# Shaping a nanobody against an archaeal SCP2 domain

The target is an SCP2 domain-containing protein from a Candidatus Lokiarchaeota archaeon, possibly one domain of it: MKEAQKNTVLSLFTRSLEAIVERKRKNPNFMKKIKKLNVKLNIGLEIDKDEYIWFHFILNNGKVETDKGRLEENFDLVIMAVPEDLMFFTNGENSLFHMLFKKNKFGKRKLQIKKGSTGRNLKKLIKIPAILSLDNGKK

The binder begins as this nanobody: QVQLAESGGGLVQPGGSLRLSCSASGGIDGFPWMGWYRQAPGKQRELVASIFSVVYETTNYADSVKGRFTISRDNVEKRVYLEMNNLKPEDTAVYYCNARDFLDSYWGQGTQVTVSS

A model of the two together, with the target as the first chain:
């Protein structure tokens, strides 16, 4: 995949996650859930078998920052997925459990999780759907 | 407001073929994902085929239709197609086009496909 094509994919995902959070901000219950939540993620998109492109997502007390590239330090989790599978997770069609137990087209789990730079507790994983996933979209 | 329009459904004998077509008001360029679902009476709606198109295309098929159905996207005509070959009575259903971006999902009204002797 050419570098310009990789940047197109990364730009789509970063802009889309920002848009998802912006829509969710209209829900007061969402704002209550994330008001004190701090999460820093490195997100890998598997564009071919074992070939990844990277962006990061930072939630800091309700404020979102996301851009291409990996955070080098001070990140809580690494999550990895095939682009289509991540889209279905973020749009609410696939639950977190579906993503963790079903396999992608490369025979890996649809969502792969690695611990962060400080060995942070994977308990932050259960908060990811509230941050990155819309309602299931069935309606 | 996006509106999807399906066409190409009908009545066909077992072993026959149909081609479904889907278009969107304003075109399909804004939808990285498009798919075909079907729903038979009394059953849950199920995904039949999908195409994910950002830089290159990735297609997926339900096991029940692999080798018989082909999804394609034509960016010149702004349409998504479902070529259905070797149709069986169990393929009888209303077929729905679905287009997705990251925020929203849009459905067509459906087109009936009936496979009967």
């Amino acid at each position: 995949m050419k570098e310009a094509q990789k940047n197109t994919v990364l730009s789509l995902f970063t802009r889309s996650l920002e848009a998802i959070v912006e829509r969710k901000r209209k829900n007061p219950n969402f704002m209550k859930k994330i008001k004190k939540l701090n999460v820093k993620l490195n997100i890998g998109l598997e564009i071919d078998k074992d070939e990844y492109i990277w962006f990061h997502f930072i939630l800091n007390n309700g404020k979102v920052e996301t851009d291409k590239g990996r955070l080098e330090e001070n990140f809580d989790l690494v999550i990895m997925a095939v682009p289509e599978d991540l889209m279905f997770f973020t749009n609410g069609e696939n639950s977190l459990f579906h993503m963790l137990f079903k396999k992608n087209k490369f025979g890996k789990r649809k969502l792969q999780i690695k611990k962060g730079s400080t060995g942070r507790n994977l308990k932050k994983l259960i908060k990811i759907p509230a941050i990155l996933s819309l309602d299931n979209g069935k309606k | 407001q996006v509106q999807l329009a399906e066409s190409g459904g009908g009545l066909v004998q077992p072993g026959g073929s149909l081609r479904l077509s889907c278009s969107a008001s304003g075109g399909i360029d804004g939808f990285p994902w498009m798919g075909w679902y079907r729903q038979a009476p009394g059953k849950q709606r199920e995904l039949v085929a999908s195409i994910f198109s950002v830089v290159y295309e990735t297609t997926n098929y339900a096991d029940s239709v692999k080798g018989r159905f082909t999804i394609s996207r034509d960016n010149v005509e702004k349409r998504v197609y479902l070529e259905m070959n070797n149709l069986k009575p169990e393929d009888t259903a209303v077929y729905y086009c679905n287009a997705r971006d990251f925020l929203d999902s849009y459905w067509g009204q459906g087109t009936q496909v009936t496979v009967s002797s």

The site is mostly helical. The target offers nonpolar side chains, including Leu12, Phe13, Ile20, Met87 and Phe88, among polar ones such as Arg23, Glu84, Asn91 and Glu93. The nanobody meets them with its three binding loops, CDR1, CDR2 and CDR3.

Numbering runs sequentially along each chain, without an antibody scheme. Every mutation is in the binder and is made on the best design so far. All structures and outcomes are computed predictions, and none has been confirmed by experiment.

## Step 1: Phe52Asp, Thr58Leu, Leu103Ile

In CDR2, Phe52 rests against target Pro83, Glu84 and Met87, and Thr58 hydrogen-bonds to target Lys105. In CDR3, Leu103 meets target Ala19, Ile20 and Arg23. What happens with aspartate, leucine and isoleucine in their places?

Result: A much weaker binder is expected, and the starting design stays. No reliable binding arrangement emerges, so contacts cannot explain the loss.

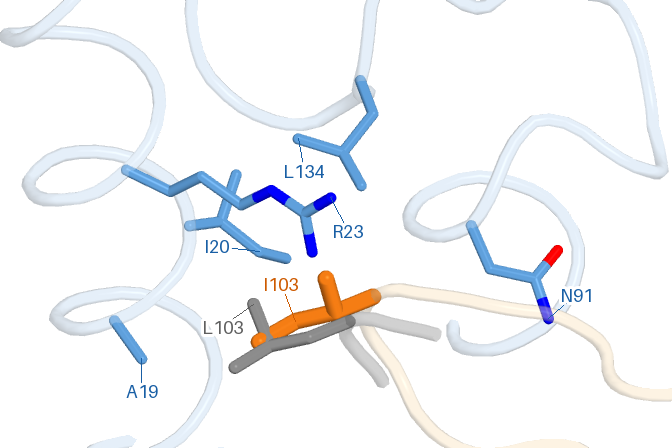
Leu103Ile, with the old side chain gray, the new one orange, and target residues including Ala19, Ile20 and Arg23 blue. The close-ups each come from a single predicted structure, whose polar contacts are dashed; the discussion ignores those that don't recur across predictions.

## Step 2: Val55Pro, Phe102Met

Val55 in CDR2 touches target Gln5, while Phe102 in CDR3 lies among target Leu12, Phe13, Ser16 and Met87. How do a rigid proline and a flexible methionine compare?

Result: This design is expected to be a stronger binder, and both mutations are kept. Pro55 meets target Met1 and Ile47, and Met102 retains the ring's partners, though Thr58 loses its hydrogen bond. Proline may steady its loop, or methionine may fit the nonpolar patch more easily; their effects cannot be separated.

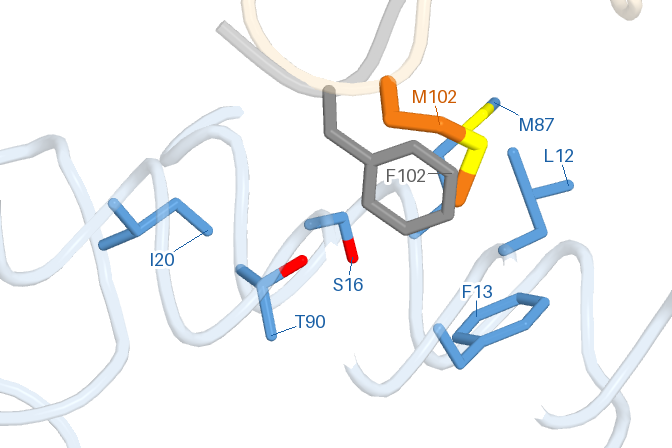
Phe102Met among target Leu12, Phe13, Ser16 and Met87.

## Step 3: Tyr56Asp, Leu103Phe

Tyr56 in CDR2 leans on target Met1, and Leu103 now spans target Ser16, Ala19, Ile20, Arg23 and Leu134. What do a negative charge at 56 and a ring at 103 bring?

Result: The pair is expected to give a much weaker binder and is dropped. Asp56 trades Met1 for a hydrogen bond to target Gln5, while Phe103 keeps leucine's neighbours. Lost nonpolar contact or crowding could be responsible.

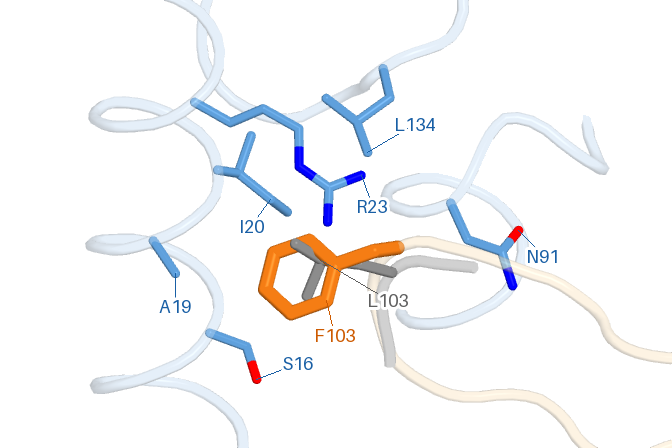
Leu103Phe beside target Ile20, Arg23 and Leu134.

## Step 4: Tyr56Gly, Glu57Val, Met102Leu

Tyr56 touches target Met1, Glu57 has no lasting partner, and Met102 occupies the patch around target Phe13. How do glycine, valine and leucine fare?

Result: The expectation is a weaker binder, so none is kept. Leu102 holds the patch and adds backbone hydrogen bonds to target Thr90 and Asn91, but Gly56 hardly reaches Met1. Glycine may cost both packing and loop stiffness.

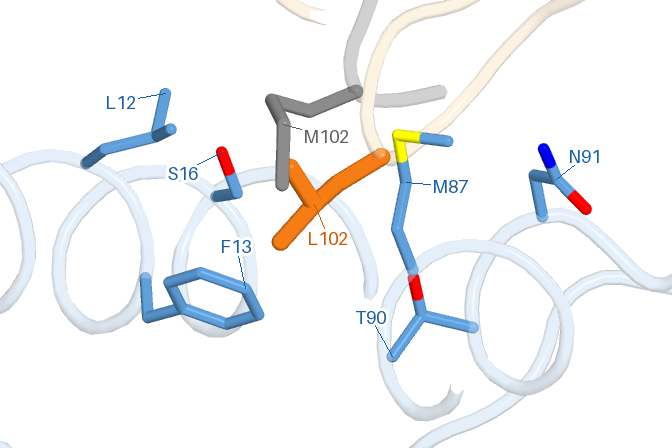
Met102Leu with target Phe13, Met87, Thr90 and Asn91.

## Step 5: Phe52Leu, Tyr56Leu

These CDR2 rings cover different spots: Phe52 lies on target Pro83, Glu84 and Met87, and Tyr56 on target Met1. Can leucine stand in for both?

Result: The variant is expected to be a much weaker binder and is set aside. Leu56 still touches Met1, but Leu52 retains only Glu84, with which binder Trp33 loses its hydrogen bond and packing. The disturbance appears to spread into CDR1.

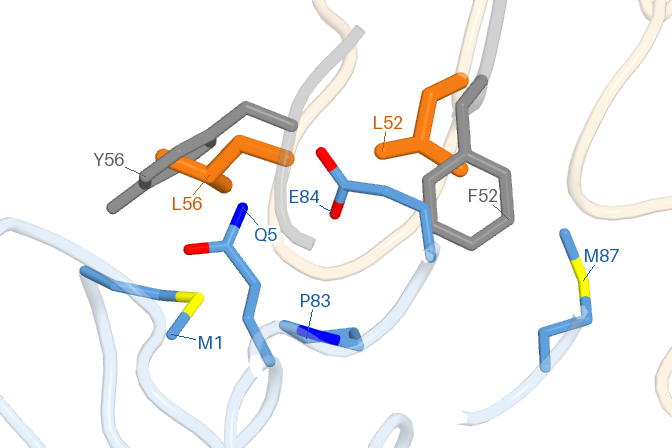
Phe52Leu and Tyr56Leu near target Met1, Pro83, Glu84 and Met87.

## Step 6: Phe52Ile, Tyr56Phe, Leu103Gln

Suppose Phe52, beside target Met87, becomes branched, and Tyr56, beside target Met1, loses its hydroxyl. What if Leu103, lying along the target helix from Ser16 to Arg23, also turns polar?

Result: A weaker binder is expected, and the best design so far stands. Gln103 hydrogen-bonds to Arg23 but leaves target Ser16 and Ala19. Ile52 touches only target Glu84, and Phe56 keeps Met1. The new bond may not repay the cost of taking glutamine out of water.

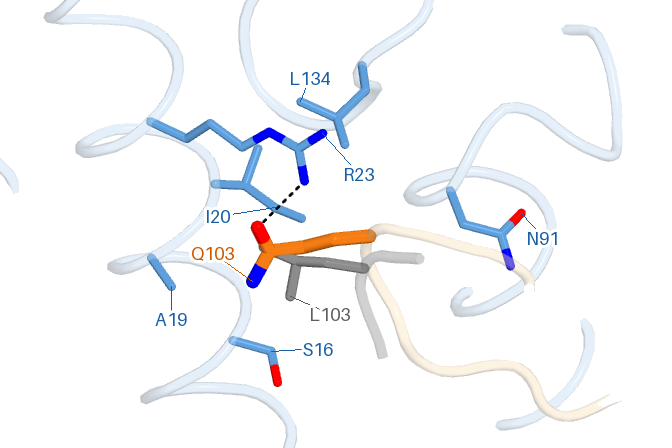
Leu103Gln near target Ile20, Arg23 and Leu134.

## Step 7: Val54Pro, Leu103Val

Val54 in CDR2 sits against target Val9 and Leu12, and Leu103 bridges the same helix and target Leu134. What follows from another proline in CDR2 and a shorter side chain at 103?

Result: This combination, expected to be a much weaker binder, is discarded. Pro54 has no stable contact, Val103 keeps only Leu134, and binder Trp33 lets go of target Glu84. Consecutive prolines may force CDR2 into an unsuitable shape.

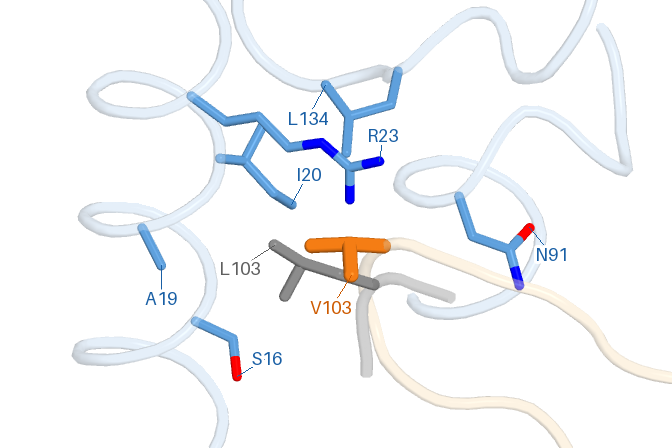
Leu103Val with target Ala19, Ile20 and Leu134.

## Step 8: Arg100Lys, Leu103Val

Arg100 in CDR3 lies against target Phe88 and forms a salt bridge, a pairing of opposite charges, with target Glu93. What if lysine replaces it while Leu103, by target Ile20, again becomes valine?

Result: The design is expected to be about as strong a binder and is not adopted. Lys100 preserves the salt bridge, and Val103 touches target Arg23 and Leu134. Valine seems tolerable here, which points to Val54Pro as the likelier problem in step 7.

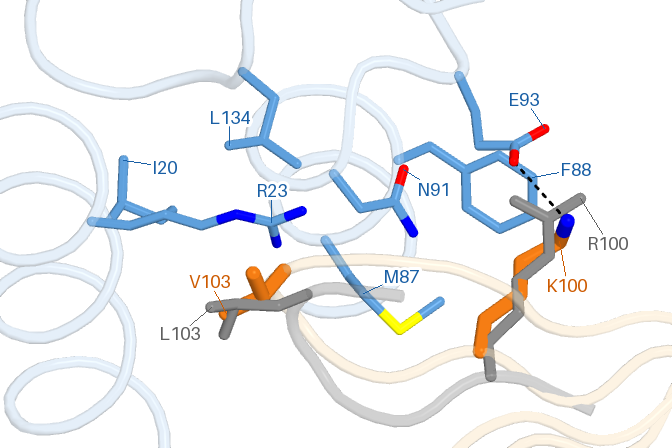
Leu103Val and Arg100Lys with target Arg23, Phe88, Glu93 and Leu134.

## Step 9: Val54Ala, Tyr56Gln

Val54 contacts target Val9 and Leu12, and Tyr56 contacts target Met1. How does this end of the interface respond to a small alanine and a polar glutamine?

Result: Together they are expected to make a weaker binder, and neither stays. Gln56 still meets Met1, but Ala54 only grazes valine's partners. A lone methyl group is probably too short to cover that nonpolar surface.

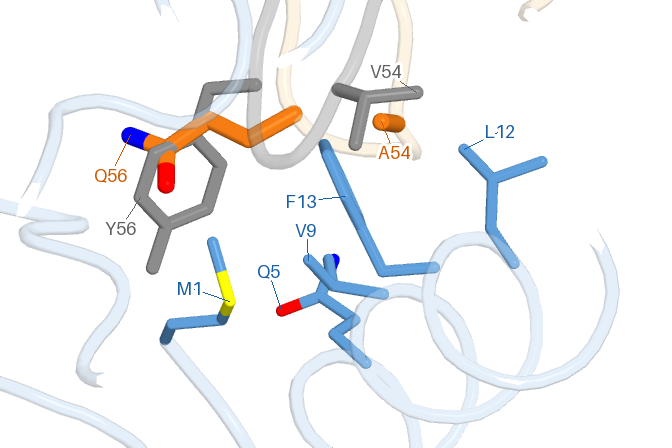
Val54Ala and Tyr56Gln near target Met1, Val9 and Leu12.

## Step 10: Arg100Lys, Asp101Leu, Leu103Val

Arg100 pairs with target Glu93, Leu103 lies by target Ile20, and Asp101 only brushes target Met87. What does adding leucine at 101 to the mutations of step 8 do?

Result: Now a weaker binder is expected, and all three are dropped. Lys100 keeps the salt bridge, while Leu101 scarcely reaches target Met87 and Asn91. The comparison implicates Asp101Leu, perhaps because it leaves a greasy side chain with little to bury against.

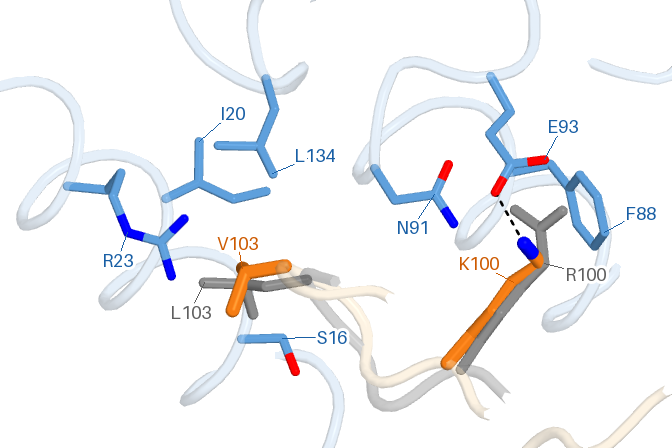
Leu103Val and Arg100Lys beside target Ile20, Arg23, Phe88 and Glu93.

## Step 11: Trp33Met, Pro55Val, Met102Ile

Trp33 in CDR1 hydrogen-bonds to target Glu84 and lies against Met87 and Phe88. Pro55 meets target Met1 and Ile47, and Met102 fills the patch around target Phe13. Where do methionine, the original valine and isoleucine lead?

Result: They lead to what is expected to be a weaker binder, which is not kept. Met33 preserves the packing but cannot donate the hydrogen bond, Val55 leaves Ile47, and Ile102 touches only target Ser16. Any of these losses could contribute.

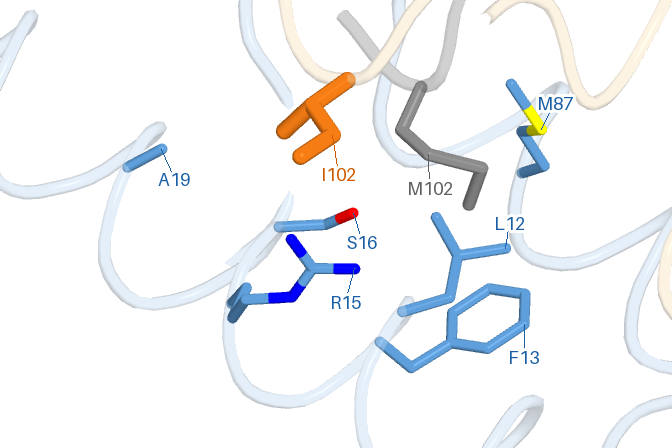
Met102Ile near target Leu12, Phe13, Ser16 and Met87.

## Step 12: Phe52Ser

Phe52 spreads across target Pro83, Glu84 and Met87. What happens when the only mutation swaps it for a small, polar serine?

Result: Serine is expected to make a weaker binder, so phenylalanine remains. Ser52 just skims Glu84, and binder Val54 shifts from target Val9 and Leu12 to Pro83. So short a side chain may leave a gap that lets the loop slip.

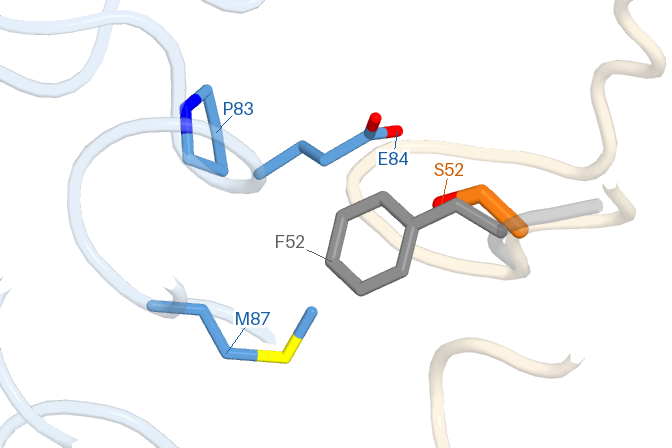
Phe52Ser facing target Pro83, Glu84 and Met87.

## Step 13: Ser53Thr

Ser53 sits between Phe52 and Val54 in CDR2 and has no persistent contact with the target. What does threonine's extra methyl group do?

Result: The design is expected to be a stronger binder, and Thr53 is carried forward. It makes no lasting contact either, so contacts do not explain the gain. Its branched side chain might help hold the loop's shape.

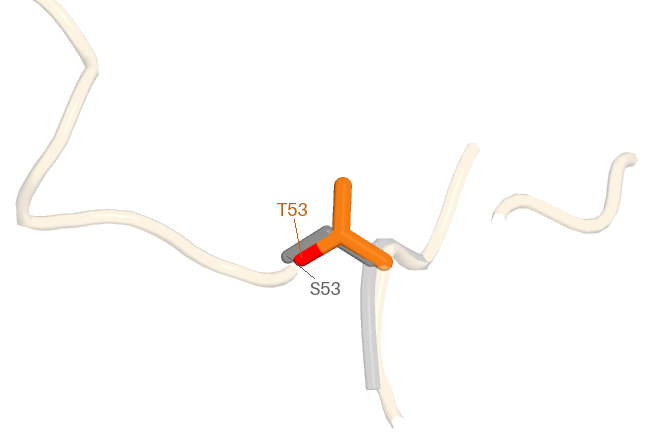
Ser53Thr, with no target residue close enough to be drawn.

## Step 14: Asp29Val, Arg100Asn, Asp101Asn

Asp29 in CDR1 has no regular partner, Arg100 engages target Phe88 and Glu93, and Asp101 grazes target Met87. What comes of removing all three charges?

Result: A stronger binder is expected, and all three mutations join the best design so far. Asn100 gives up the salt bridge but lies against target Met87 and Phe88 and hydrogen-bonds to Asn91. The backbones of Asn101 and Met102 also bond to Asn91, and that of Met102 to target Thr90. CDR3 may sit more snugly, though similar backbone bonds appear in unsuccessful variants and no single mutation can take the credit.

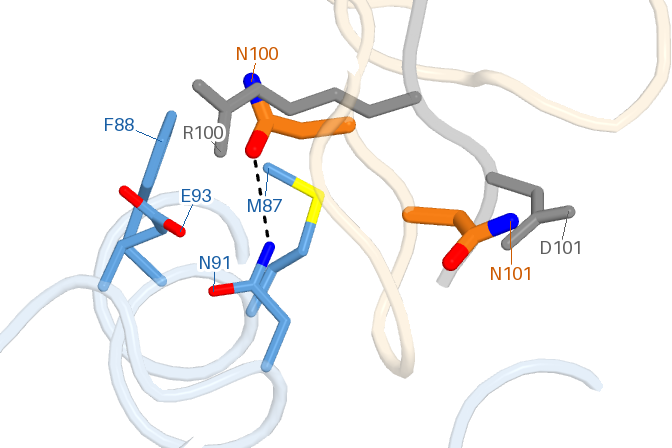
Arg100Asn and Asp101Asn with target Met87, Phe88, Asn91 and Glu93.

## Step 15: Asn100Tyr

Asn100 touches target Met87 and Phe88 while bonding to Asn91. How does tyrosine, offering both a ring and a hydroxyl, compare?

Result: This mutation alone is expected to make a much weaker binder, and Asn100 stays. Tyr100 loses Phe88 and the hydrogen bond, and the backbone bonds from Asn101 to target Asn91 and from Met102 to target Thr90 disappear. The rigid ring probably pushes CDR3 out of position.

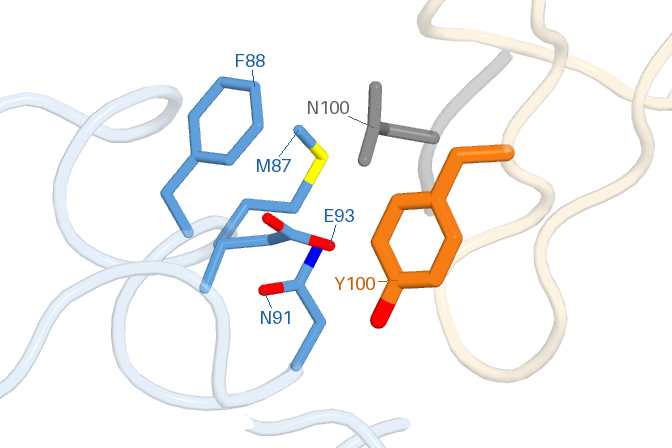
Asn100Tyr beside target Met87, Phe88 and Asn91.

## Step 16: Pro32Ala, Asn101Leu, Asp104Glu

Pro32 in CDR1 lightly brushes target Met87. In CDR3, Asn101 bonds through its backbone to target Asn91, and Asp104 pairs with target Arg23. What do alanine, leucine and a longer acid change?

Result: The trio is expected to yield a much weaker binder and is rejected. The backbone bond and salt bridge both survive, so these contacts explain little. Ala32 may loosen CDR1, and leucine at 101 was already suspect in step 10.

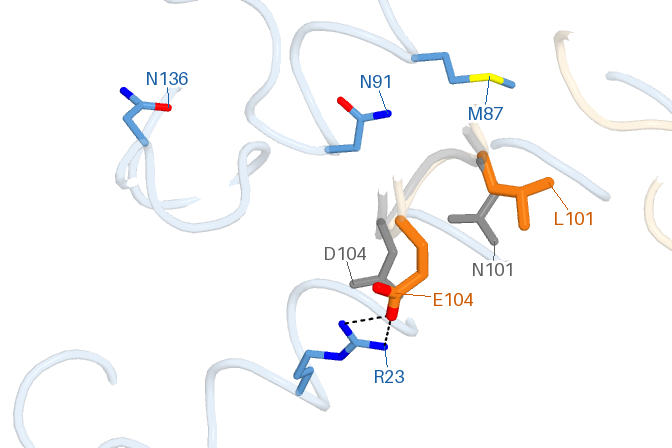
Asp104Glu and Asn101Leu near target Arg23, Met87 and Asn91.

## Step 17: Phe52Gln

Phe52 still covers target Pro83, Glu84 and Met87. How does glutamine, polar like serine but longer, fare there?

Result: An equally strong binder, or nearly so, is expected, and Phe52 is retained. Gln52 touches only Glu84, as leucine and isoleucine did, so the ring's other contacts do not seem essential in this design. Glutamine may fill enough space while suiting the charged neighbour.

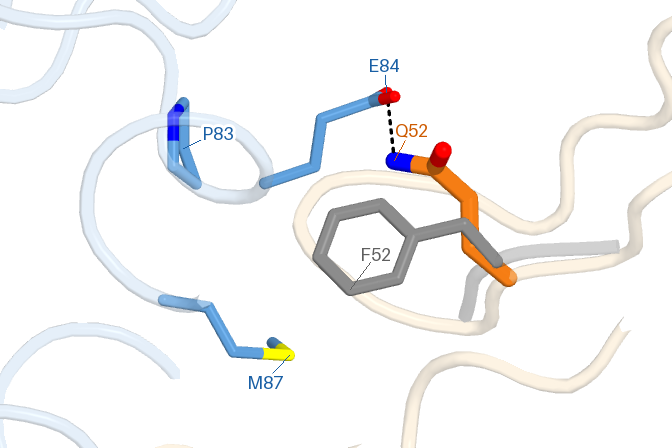
Phe52Gln against target Pro83, Glu84 and Met87.

## Step 18: Phe52Trp, Tyr56Trp, Ser105Thr

Phe52 lies by target Met87, Tyr56 by target Met1, and Ser105 of CDR3 by target Glu93. What if all three grow?

Result: The design is expected to be neither a stronger nor a weaker binder, and it is not adopted. Trp52 and Thr105 keep the same partners, Trp56 adds target Gln5, and binder Pro55 loses target Ile47. The extra bulk appears to fit without net benefit.

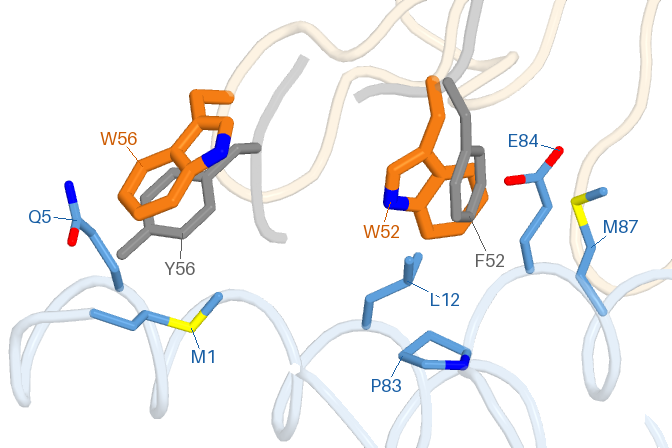
Phe52Trp and Tyr56Trp with target Met1, Gln5, Pro83 and Met87.

## What this target wants

The overall best design comes from step 14 and carries Asp29Val, Ser53Thr, Val55Pro, Arg100Asn, Asp101Asn and Phe102Met. It is expected to be a much stronger binder than the starting nanobody, and its interface is predicted with confidence.

Its sequence is: QVQLAESGGGLVQPGGSLRLSCSASGGIVGFPWMGWYRQAPGKQRELVASIFTVPYETTNYADSVKGRFTISRDNVEKRVYLEMNNLKPEDTAVYYCNANNMLDSYWGQGTQVTVSS

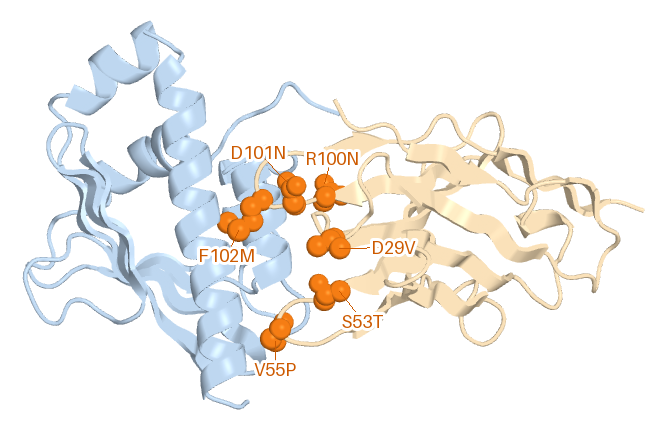
The whole final complex, with the target pale blue, the binder pale orange and the side chains that differ from the start as orange spheres.

In CDR3, the predictions favor a compact, polar asparagine at 100 beside target Asn91, a polar residue at 101, and flexible methionine at 102 against target Phe13 and Met87. Leu103 covers target Ile20 and Leu134, with valine tolerated in one pairing, and Asp104 supplies the charge partner for target Arg23.

In the other loops, they favor Trp33, which combines packing with a hydrogen bond to target Glu84, and a sizeable residue at 52, where phenylalanine, glutamine and tryptophan all serve. Thr53 helps without steady contact, while Val54, Pro55 and a large ring at 56 meet the target's nonpolar Val9, Ile47 and Met1.

The predictions argue most directly against tyrosine at 100, serine at 52 and leucine at 101. Proline or alanine at 54, aspartate or glycine at 56, and isoleucine at 102 also look unfavorable, though each appears only alongside other mutations. Added hydrogen bonds or bulk do not by themselves ensure stronger predicted binding, so judge each side chain together with what happens to its neighbours.